The target was dynein light chain from Pentapetalae.

Target sequence: MVVKQPSLVVNGMDKRRSFSDAKVELANFLVTNCAKVVSADMPPFMQIHAVGFARKIKDSLEKFTSKTLALSLKKELDGVYGPAWHCIVGTSFGSFVTHSVGGFLYFSLDQKLYVLIFKTTVQRAD

Starting minibinder: SRRRAERRRAALEAAVERLRAALPDEFEVSLVNADPDDPGAPVVKIRRRGRPDEPPYHLPADAEEVDEVTDLAIEQLRRAARGLPVRDPFLQ

Predicted starting complex, target first:
């Protein structure tokens, strides 16, 4: 796991700095935000970003809708990590998707709202 | 709830069997659980053998949606096995 901002604690002098440290940080973050990851192919720092942003949007909207959250998440991830991100938000849905390596996250907020995020590349249709 | 999770797991287990029976051997089908503290939250994962650079496919679905999504997955992956493009409604 790569921490986006290098900490002096993480450059090999702290024997607790490892993949387990990033996983512990993610696990604590999820509990704090009442979130659960169902499945992921995504670095922990990016999961924290996506879940945190989703929590922020859901909590800050005067009139929350699943569509607004999905559009906001897509826009944020496209802006920070480059296109093309796709997002589905709902209390119940099914999907069949493929994604770029490192670009898949399926999680819940408040044990009821499910969020699917995945990244694709533009492919030539032949 | 626990009963909802058990229904979902059972539906996904049946879907894995359907997928394995319906797809060519080049596809590996597995049921993965990303949260060890919630054993009722599995997801079906499908990937092509010997293609480490290809991303996997996932079936994120509630119990009620599993059959329809499985039908779709079978159709699309059979196309992929014939060299045809897999359609993703979000990629247009």
């Amino acid at each position: 796991m790569v921490v986006k901002q290098p900490s002096l604690v993480v450059n090999g002098m702290d024997k607790r700095r490892s993949f387990s440290d990033a996983k512990v940080e993610l696990a604590n973050f999820l509990v704090t935000n009442c979130a659960k990851v169902v499945s992921a192919d995504m670095p922990p720092f990016m999961q924290i970003h996506a879940v945190g942003f989703a929590r922020k949007i859901k909590d800050s909207l005067e009139k929350f809708t699943s569509k607004t959250l999905a559009l906001s998440l897509k826009k944020e991830l496209d802006g920070v990590y480059g296109p093309a991100w796709h997002c589905i938000v709902g209390t119940s849905f099914g999907s069949f998707v493929t994604h770029s390596v490192g670009g898949f996250l399926y999680f819940s907020l408040d044990q009821k709202l499910y969020v699917l995020i995945f990244k694709t590349t533009v492919q030539r249709a032949d | 709830s626990r009963r909802r999770a058990e229904r979902r797991r059972a539906a996904l287990e049946a879907a894995v069997e359907r997928l394995r029976a319906a797809l060519p051997d080049e596809f590996e089908v597995s049921l993965v659980n990303a949260d060890p503290d919630d054993p009722g939250a599995p997801v079906v994962k499908i990937r092509r053998r010997g293609r480490p650079d290809e991303p996997p496919y996932h079936l994120p679905a509630d119990a009620e949606e599993v059959d329809e999504v499985t039908d779709l997955a079978i159709e699309q992956l059979r196309r992929a096995a014939r060299g045809l493009p897999v359609r993703d409604p979000f990629l247009q």

All structures and binding changes were predicted by computation, and none was measured.

## Mutant 1: P55V

The first swap replaced Pro55, a binder loop residue with no assignable contacts, since the starting design could not be placed reliably on the target. P55V was predicted to impair binding and was dropped. The placement stayed uncertain, leaving the loss unexplained.

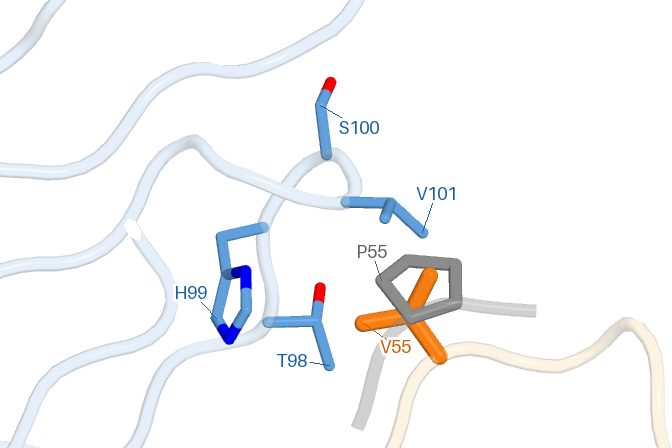
P55V near target residues Thr98 to Val101, with the old side chain gray, the new one orange and target residues blue. Dashes in these pictures mark polar contacts in a single prediction; the description keeps to bonds found in a majority of the models.

## Mutant 2: A34L and L77I

These swaps enlarged the binder's loop residue Ala34 and reshaped Leu77 in helix 2, neither with known partners. The modelled interaction got weaker. Without a dependable complex, no structural reason emerged.

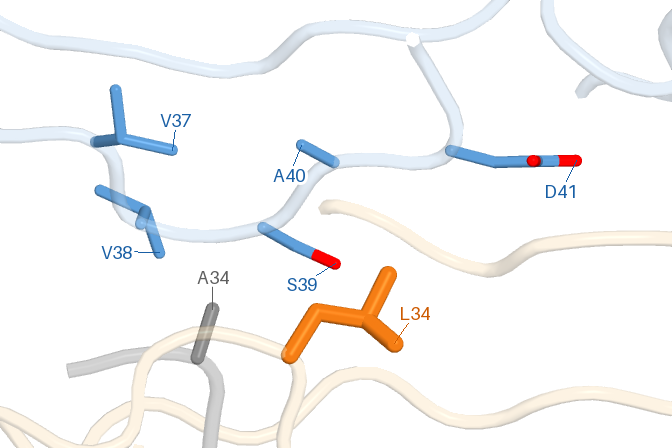
A34L beside target residues Val37 to Asp41.

## Mutant 3: V69R

V69R put a long, charged side chain in place of Val69 in binder helix 2, whose contacts were also unknown. It was predicted to impair binding. The binder's position remained unresolved, and the starting design stayed the current lead.

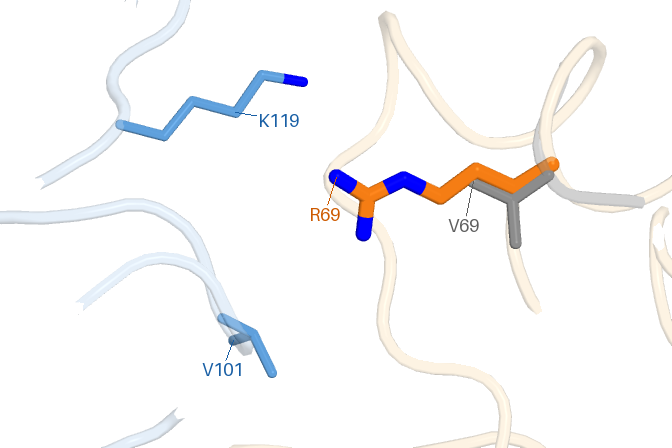
V69R near target Val101 and Lys119, with the old binder overlaid on the new pose.

## Mutant 4: P60L

Pro60, in binder strand 3 and without defined contacts, became leucine. The modelled interaction got stronger, making this mutant the current lead. Leu60 formed a backbone hydrogen bond with target Ser95 and rested against Ser95 and Tyr106. Proline lacks the amide hydrogen used in strand pairing, so replacing it probably helped the strands join, while leucine supplied a suitable nonpolar surface.

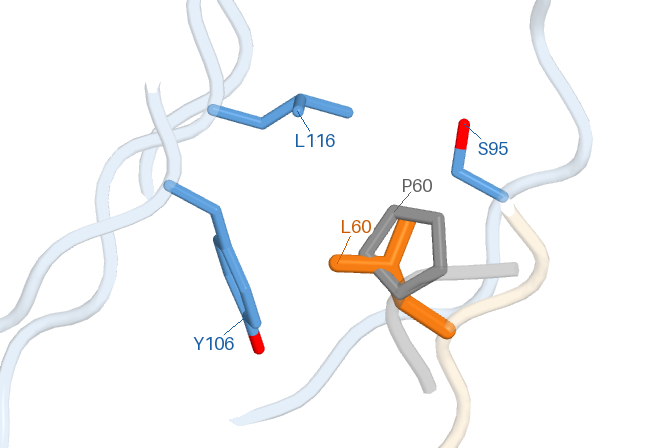
P60L with target Ser95, Tyr106 and Leu116.

## Mutant 5: E65H

Glu65 in binder helix 2 had hydrogen-bonded to the backbone of target Gly94. E65H was predicted to improve binding greatly and was carried forward. His65 lay against target Phe93, which binder Leu60 now reached too, while binder Asp62 and Val69 met target Ser92 and Phe96, respectively. A ring probably suited this aromatic patch better than a carboxylate did.

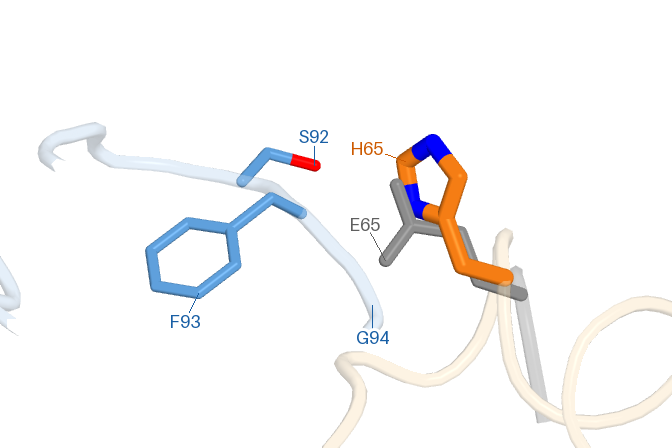
E65H with target Ser92, Phe93 and Gly94.

## Mutant 6: L60K

Lysine replaced binder Leu60, which had nestled among target Phe93, Ser95, Tyr106 and Leu116. The modelled interaction got far weaker, so leucine stayed. The binder no longer had a reliable placement, plausibly because burying a charge in this largely hydrophobic site was costly.

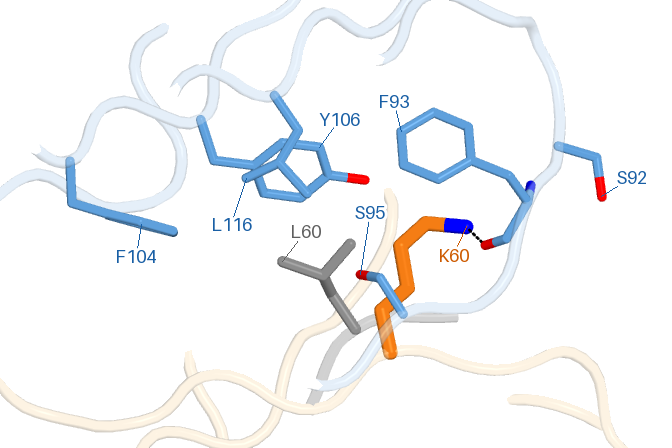
L60K among target Phe93, Ser95, Tyr106 and Leu116.

## Mutant 7: L60V

L60V offered the same target patch a shorter hydrophobic side chain. Predicted binding was essentially unchanged, and the current lead kept leucine. Val60 retained the backbone bond and the packing with target Ser95 and Tyr106 but lost Phe93 and Leu116, while binder Pro55 lost target Val101. The retained contacts apparently mattered more.

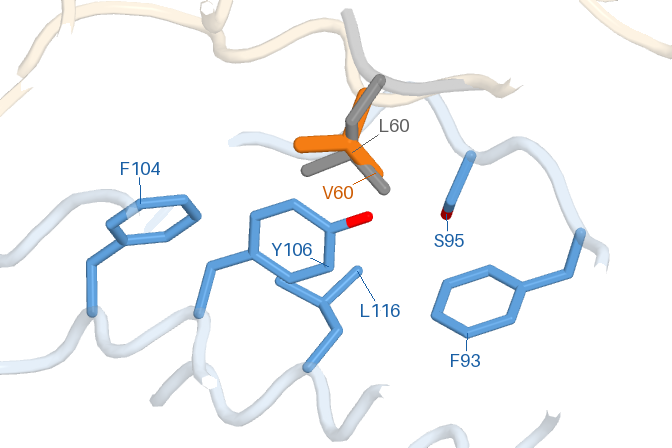
L60V facing target Phe93, Ser95, Tyr106 and Leu116.

## Mutant 8: Y57A

Y57A removed a ring in binder strand 3 that had touched target Phe96 and Thr98. The modelled interaction held about steady, and the swap was not retained. Ala57 still reached Phe96, and the backbone hydrogen bond of binder Pro56 moved from target Thr98 to His99. The ring therefore seemed dispensable.

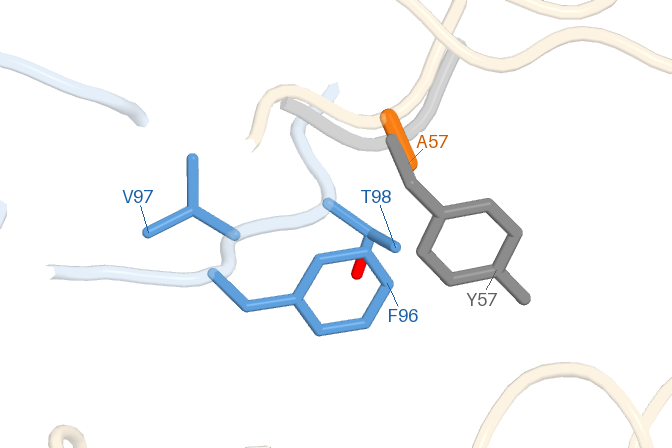
Y57A with target Phe96, Val97 and Thr98.

## Mutant 9: P55N

Binder Pro55, by now lying against the target loop of His99, Ser100 and Val101, became asparagine. This swap was predicted to impair binding. Asn55 hydrogen-bonded to the His99 backbone but lost Val101. Since that contact had been expendable in mutant 7, and valine had also fared poorly at position 55, proline's rigidity may have been what counted.

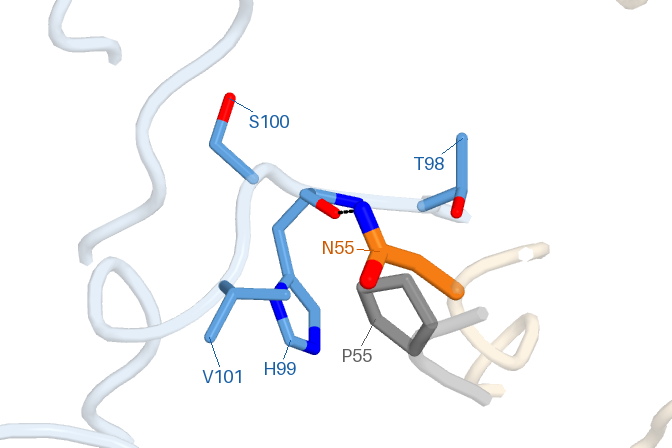
P55N along target residues Thr98 to Val101.

## Mutant 10: L91Y

Leu91 in binder strand 4 had no persistent target partner when it was swapped for tyrosine. Predicted binding stayed about level, and the current lead stood. Tyr91 found no lasting contact either, which probably explained the indifference.

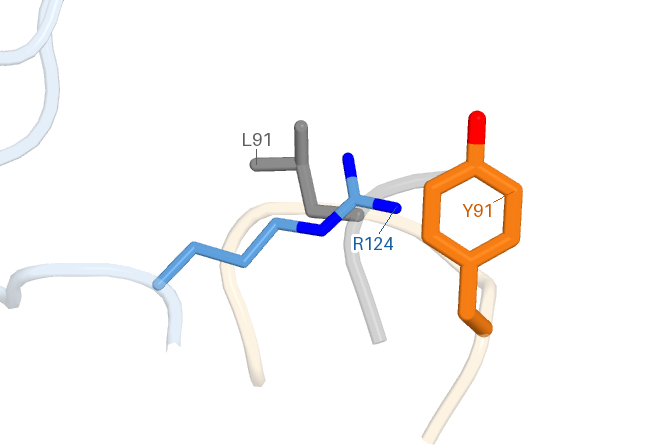
L91Y near target Arg124, with the old binder overlaid on the new pose.

## Mutant 11: P89I and F90T

Both swaps fell in binder strand 4, where Pro89 had grazed target Phe96 and Phe90 had lacked a consistent partner. The modelled interaction got much stronger, and this mutant became the current lead.

Ile89 paired its backbone with target Phe96 and packed against it, while Thr90 touched target Ile88 and hydrogen-bonded to Ser95. Binder Asp88 engaged target Val97 and Thr98, and binder Arg8 reached target Tyr114, although binder Pro56 and Val69 lost their respective contacts with target Thr98 and Phe96. Removing a proline probably freed another strand to pair, aided by strand-favoring, beta-branched side chains, but neither swap was tested alone.

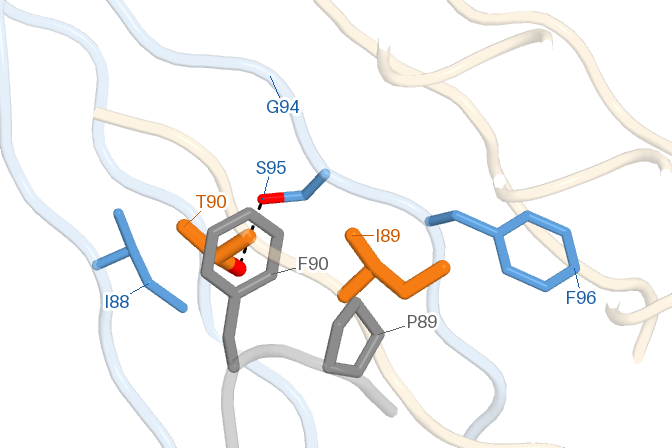
P89I and F90T near target Ile88, Ser95 and Phe96, with the old binder overlaid on the new pose.

## Mutant 12: D53T and A61L

The binder's loop residue Asp53 had only brushed target Val101, and Ala61 in strand 3 had skimmed target Phe93 and Gly94. Together, D53T and A61L were predicted to impair binding. Thr53 remained peripheral, Leu61 made no stable contact, and among other shifts binder Asp38 lost its salt bridge to target Lys36. Leucine's bulk may have nudged the interface, though the swaps' effects were inseparable.

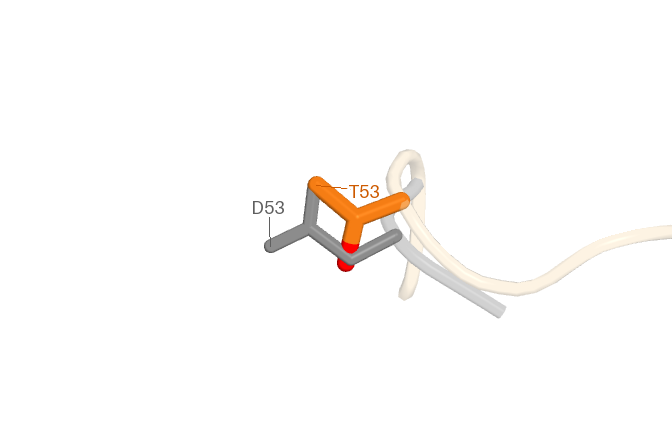
D53T, with no target residue near enough to draw.

## Mutant 13: A34I and L77Y

These swaps enlarged binder Ala34, whose backbone had paired with target Val38, and binder Leu77, which had touched target Phe96. The modelled interaction became much weaker. Tyr77 kept Phe96, but Ile34 gave up Val38 to lean on target Ser39, and binder Asp62 lost its backbone bond to target Phe93. Either larger residue could have disturbed the backbone pairing.

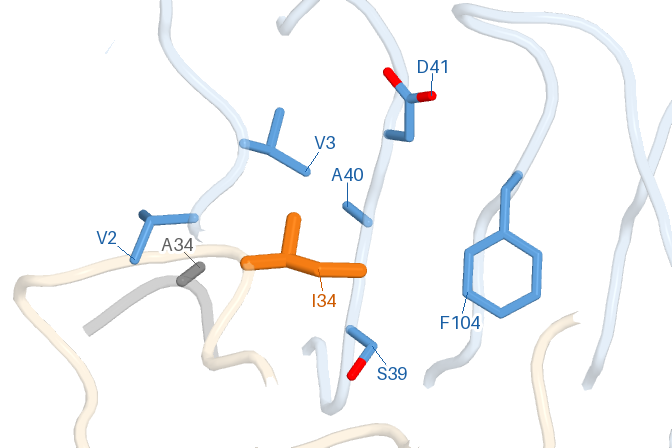
A34I near target Ser39, Ala40 and Asp41, with the old binder overlaid on the new pose.

## Mutant 14: P56Q

Glutamine replaced the binder's loop residue Pro56, which had made glancing contact with target Val97 and His99. The swap was predicted to impair binding. Gln56 gained a backbone bond with His99, but binder Pro55 lost target His99 and Val101, and binder Arg8 lost target Tyr114. Here proline probably held the loop in a useful shape.

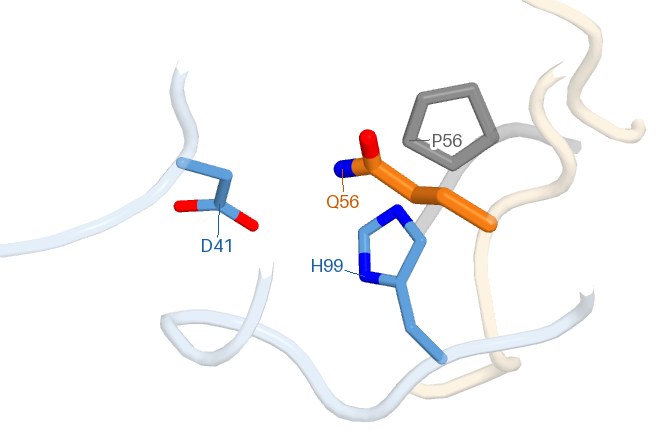
P56Q with target Asp41 and His99.

## Mutant 15: R8F and L60Y

Aromatic residues replaced Arg8 in binder helix 1, which had touched target Tyr114, and binder Leu60, seated in the target's hydrophobic patch. A far weaker modelled interaction resulted. Phe8 had no lasting partner, while Tyr60 kept its backbone bond and target Phe93 and Tyr106 but stopped packing against Ser95 and Leu116. Tyrosine may have been too large, although R8F could also have contributed.

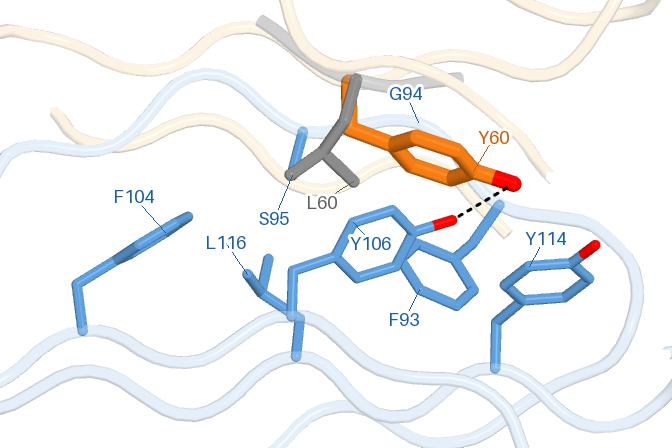
L60Y among target Phe93, Ser95, Tyr106 and Leu116.

## Mutant 16: H58I and A73R

His58 in binder strand 3 had paired its backbone with target Val97, hydrogen-bonded to His99 and packed against His99 and Phe104. Ala73 in binder helix 2 had rested on target Phe96. H58I with A73R was predicted to impair binding severely, and no trustworthy placement remained. Losing histidine's interactions, crowding Phe96 with arginine, or both could have been responsible.

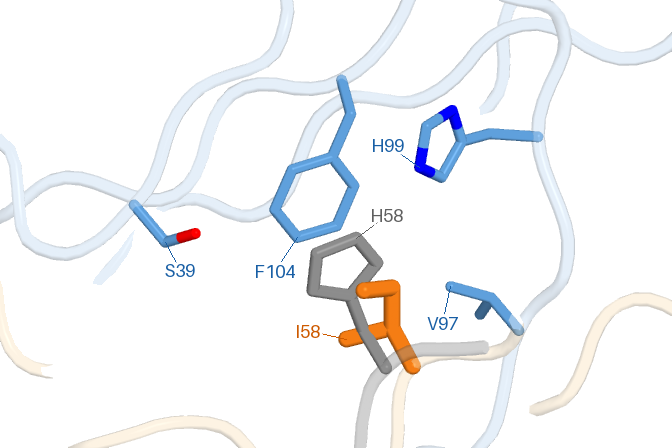
H58I with target Val97, His99 and Phe104.

## Mutant 17: D62N and L77A

These swaps neutralized the binder's loop residue Asp62, hydrogen-bonded to target Ser92 and Phe93, and shortened binder Leu77 beside target Phe96. The modelled interaction got weaker, and the current lead stood. Asn62 traded the Ser92 hydrogen bond for bonds to the target backbone at Thr91 and Phe93, while Ala77 fell out of contact. Lost hydrophobic cover on Phe96 was a plausible cause, though it was not isolated.

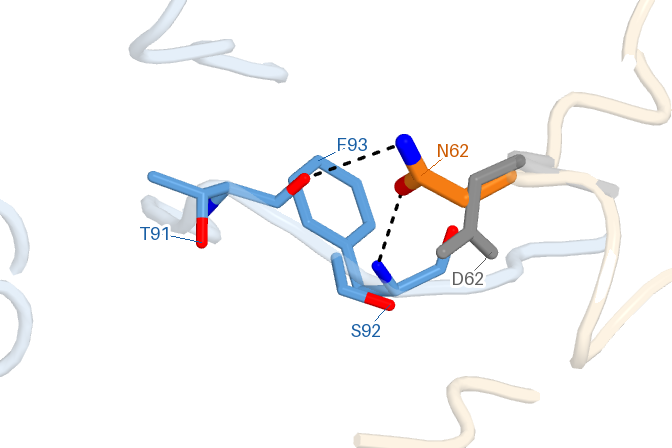
D62N with target Thr91, Ser92 and Phe93.

## What the predictions favored

Mutant 11 ranked best overall, carrying P60L, E65H, P89I and F90T. Its interface was confidently modelled, and its predicted binding far exceeded that of the starting design.

Final sequence: SRRRAERRRAALEAAVERLRAALPDEFEVSLVNADPDDPGAPVVKIRRRGRPDEPPYHLLADAEHVDEVTDLAIEQLRRAARGLPVRDITLQ

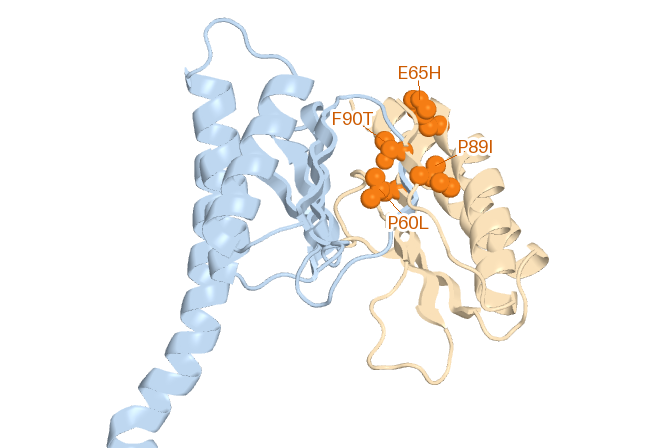
The final complex, with the target pale blue, the binder pale orange and side chains that differ from the start as orange spheres.

The predictions favored binder strands that paired with the target's backbone from Phe93 to Val97, notably through positions 58, 60 and 89. Binder position 60 did best with a moderate aliphatic side chain, leucine or valine, and position 65 with histidine against target Phe93. Isoleucine and threonine at binder positions 89 and 90 were favored as a pair. Paired swaps also suggested, less firmly, keeping binder His58, a small Ala34 by target Val38, and nonpolar Ala73 and Leu77 over target Phe96. Binder positions 57 and 91 tolerated the swaps tried.

The predictions argued against proline in the pairing strands, lysine at binder position 60, and possibly extra bulk at 34, 60, 61 and 73. In the binder loop at 55 and 56, however, they favored keeping proline, even over replacements that formed a new hydrogen bond.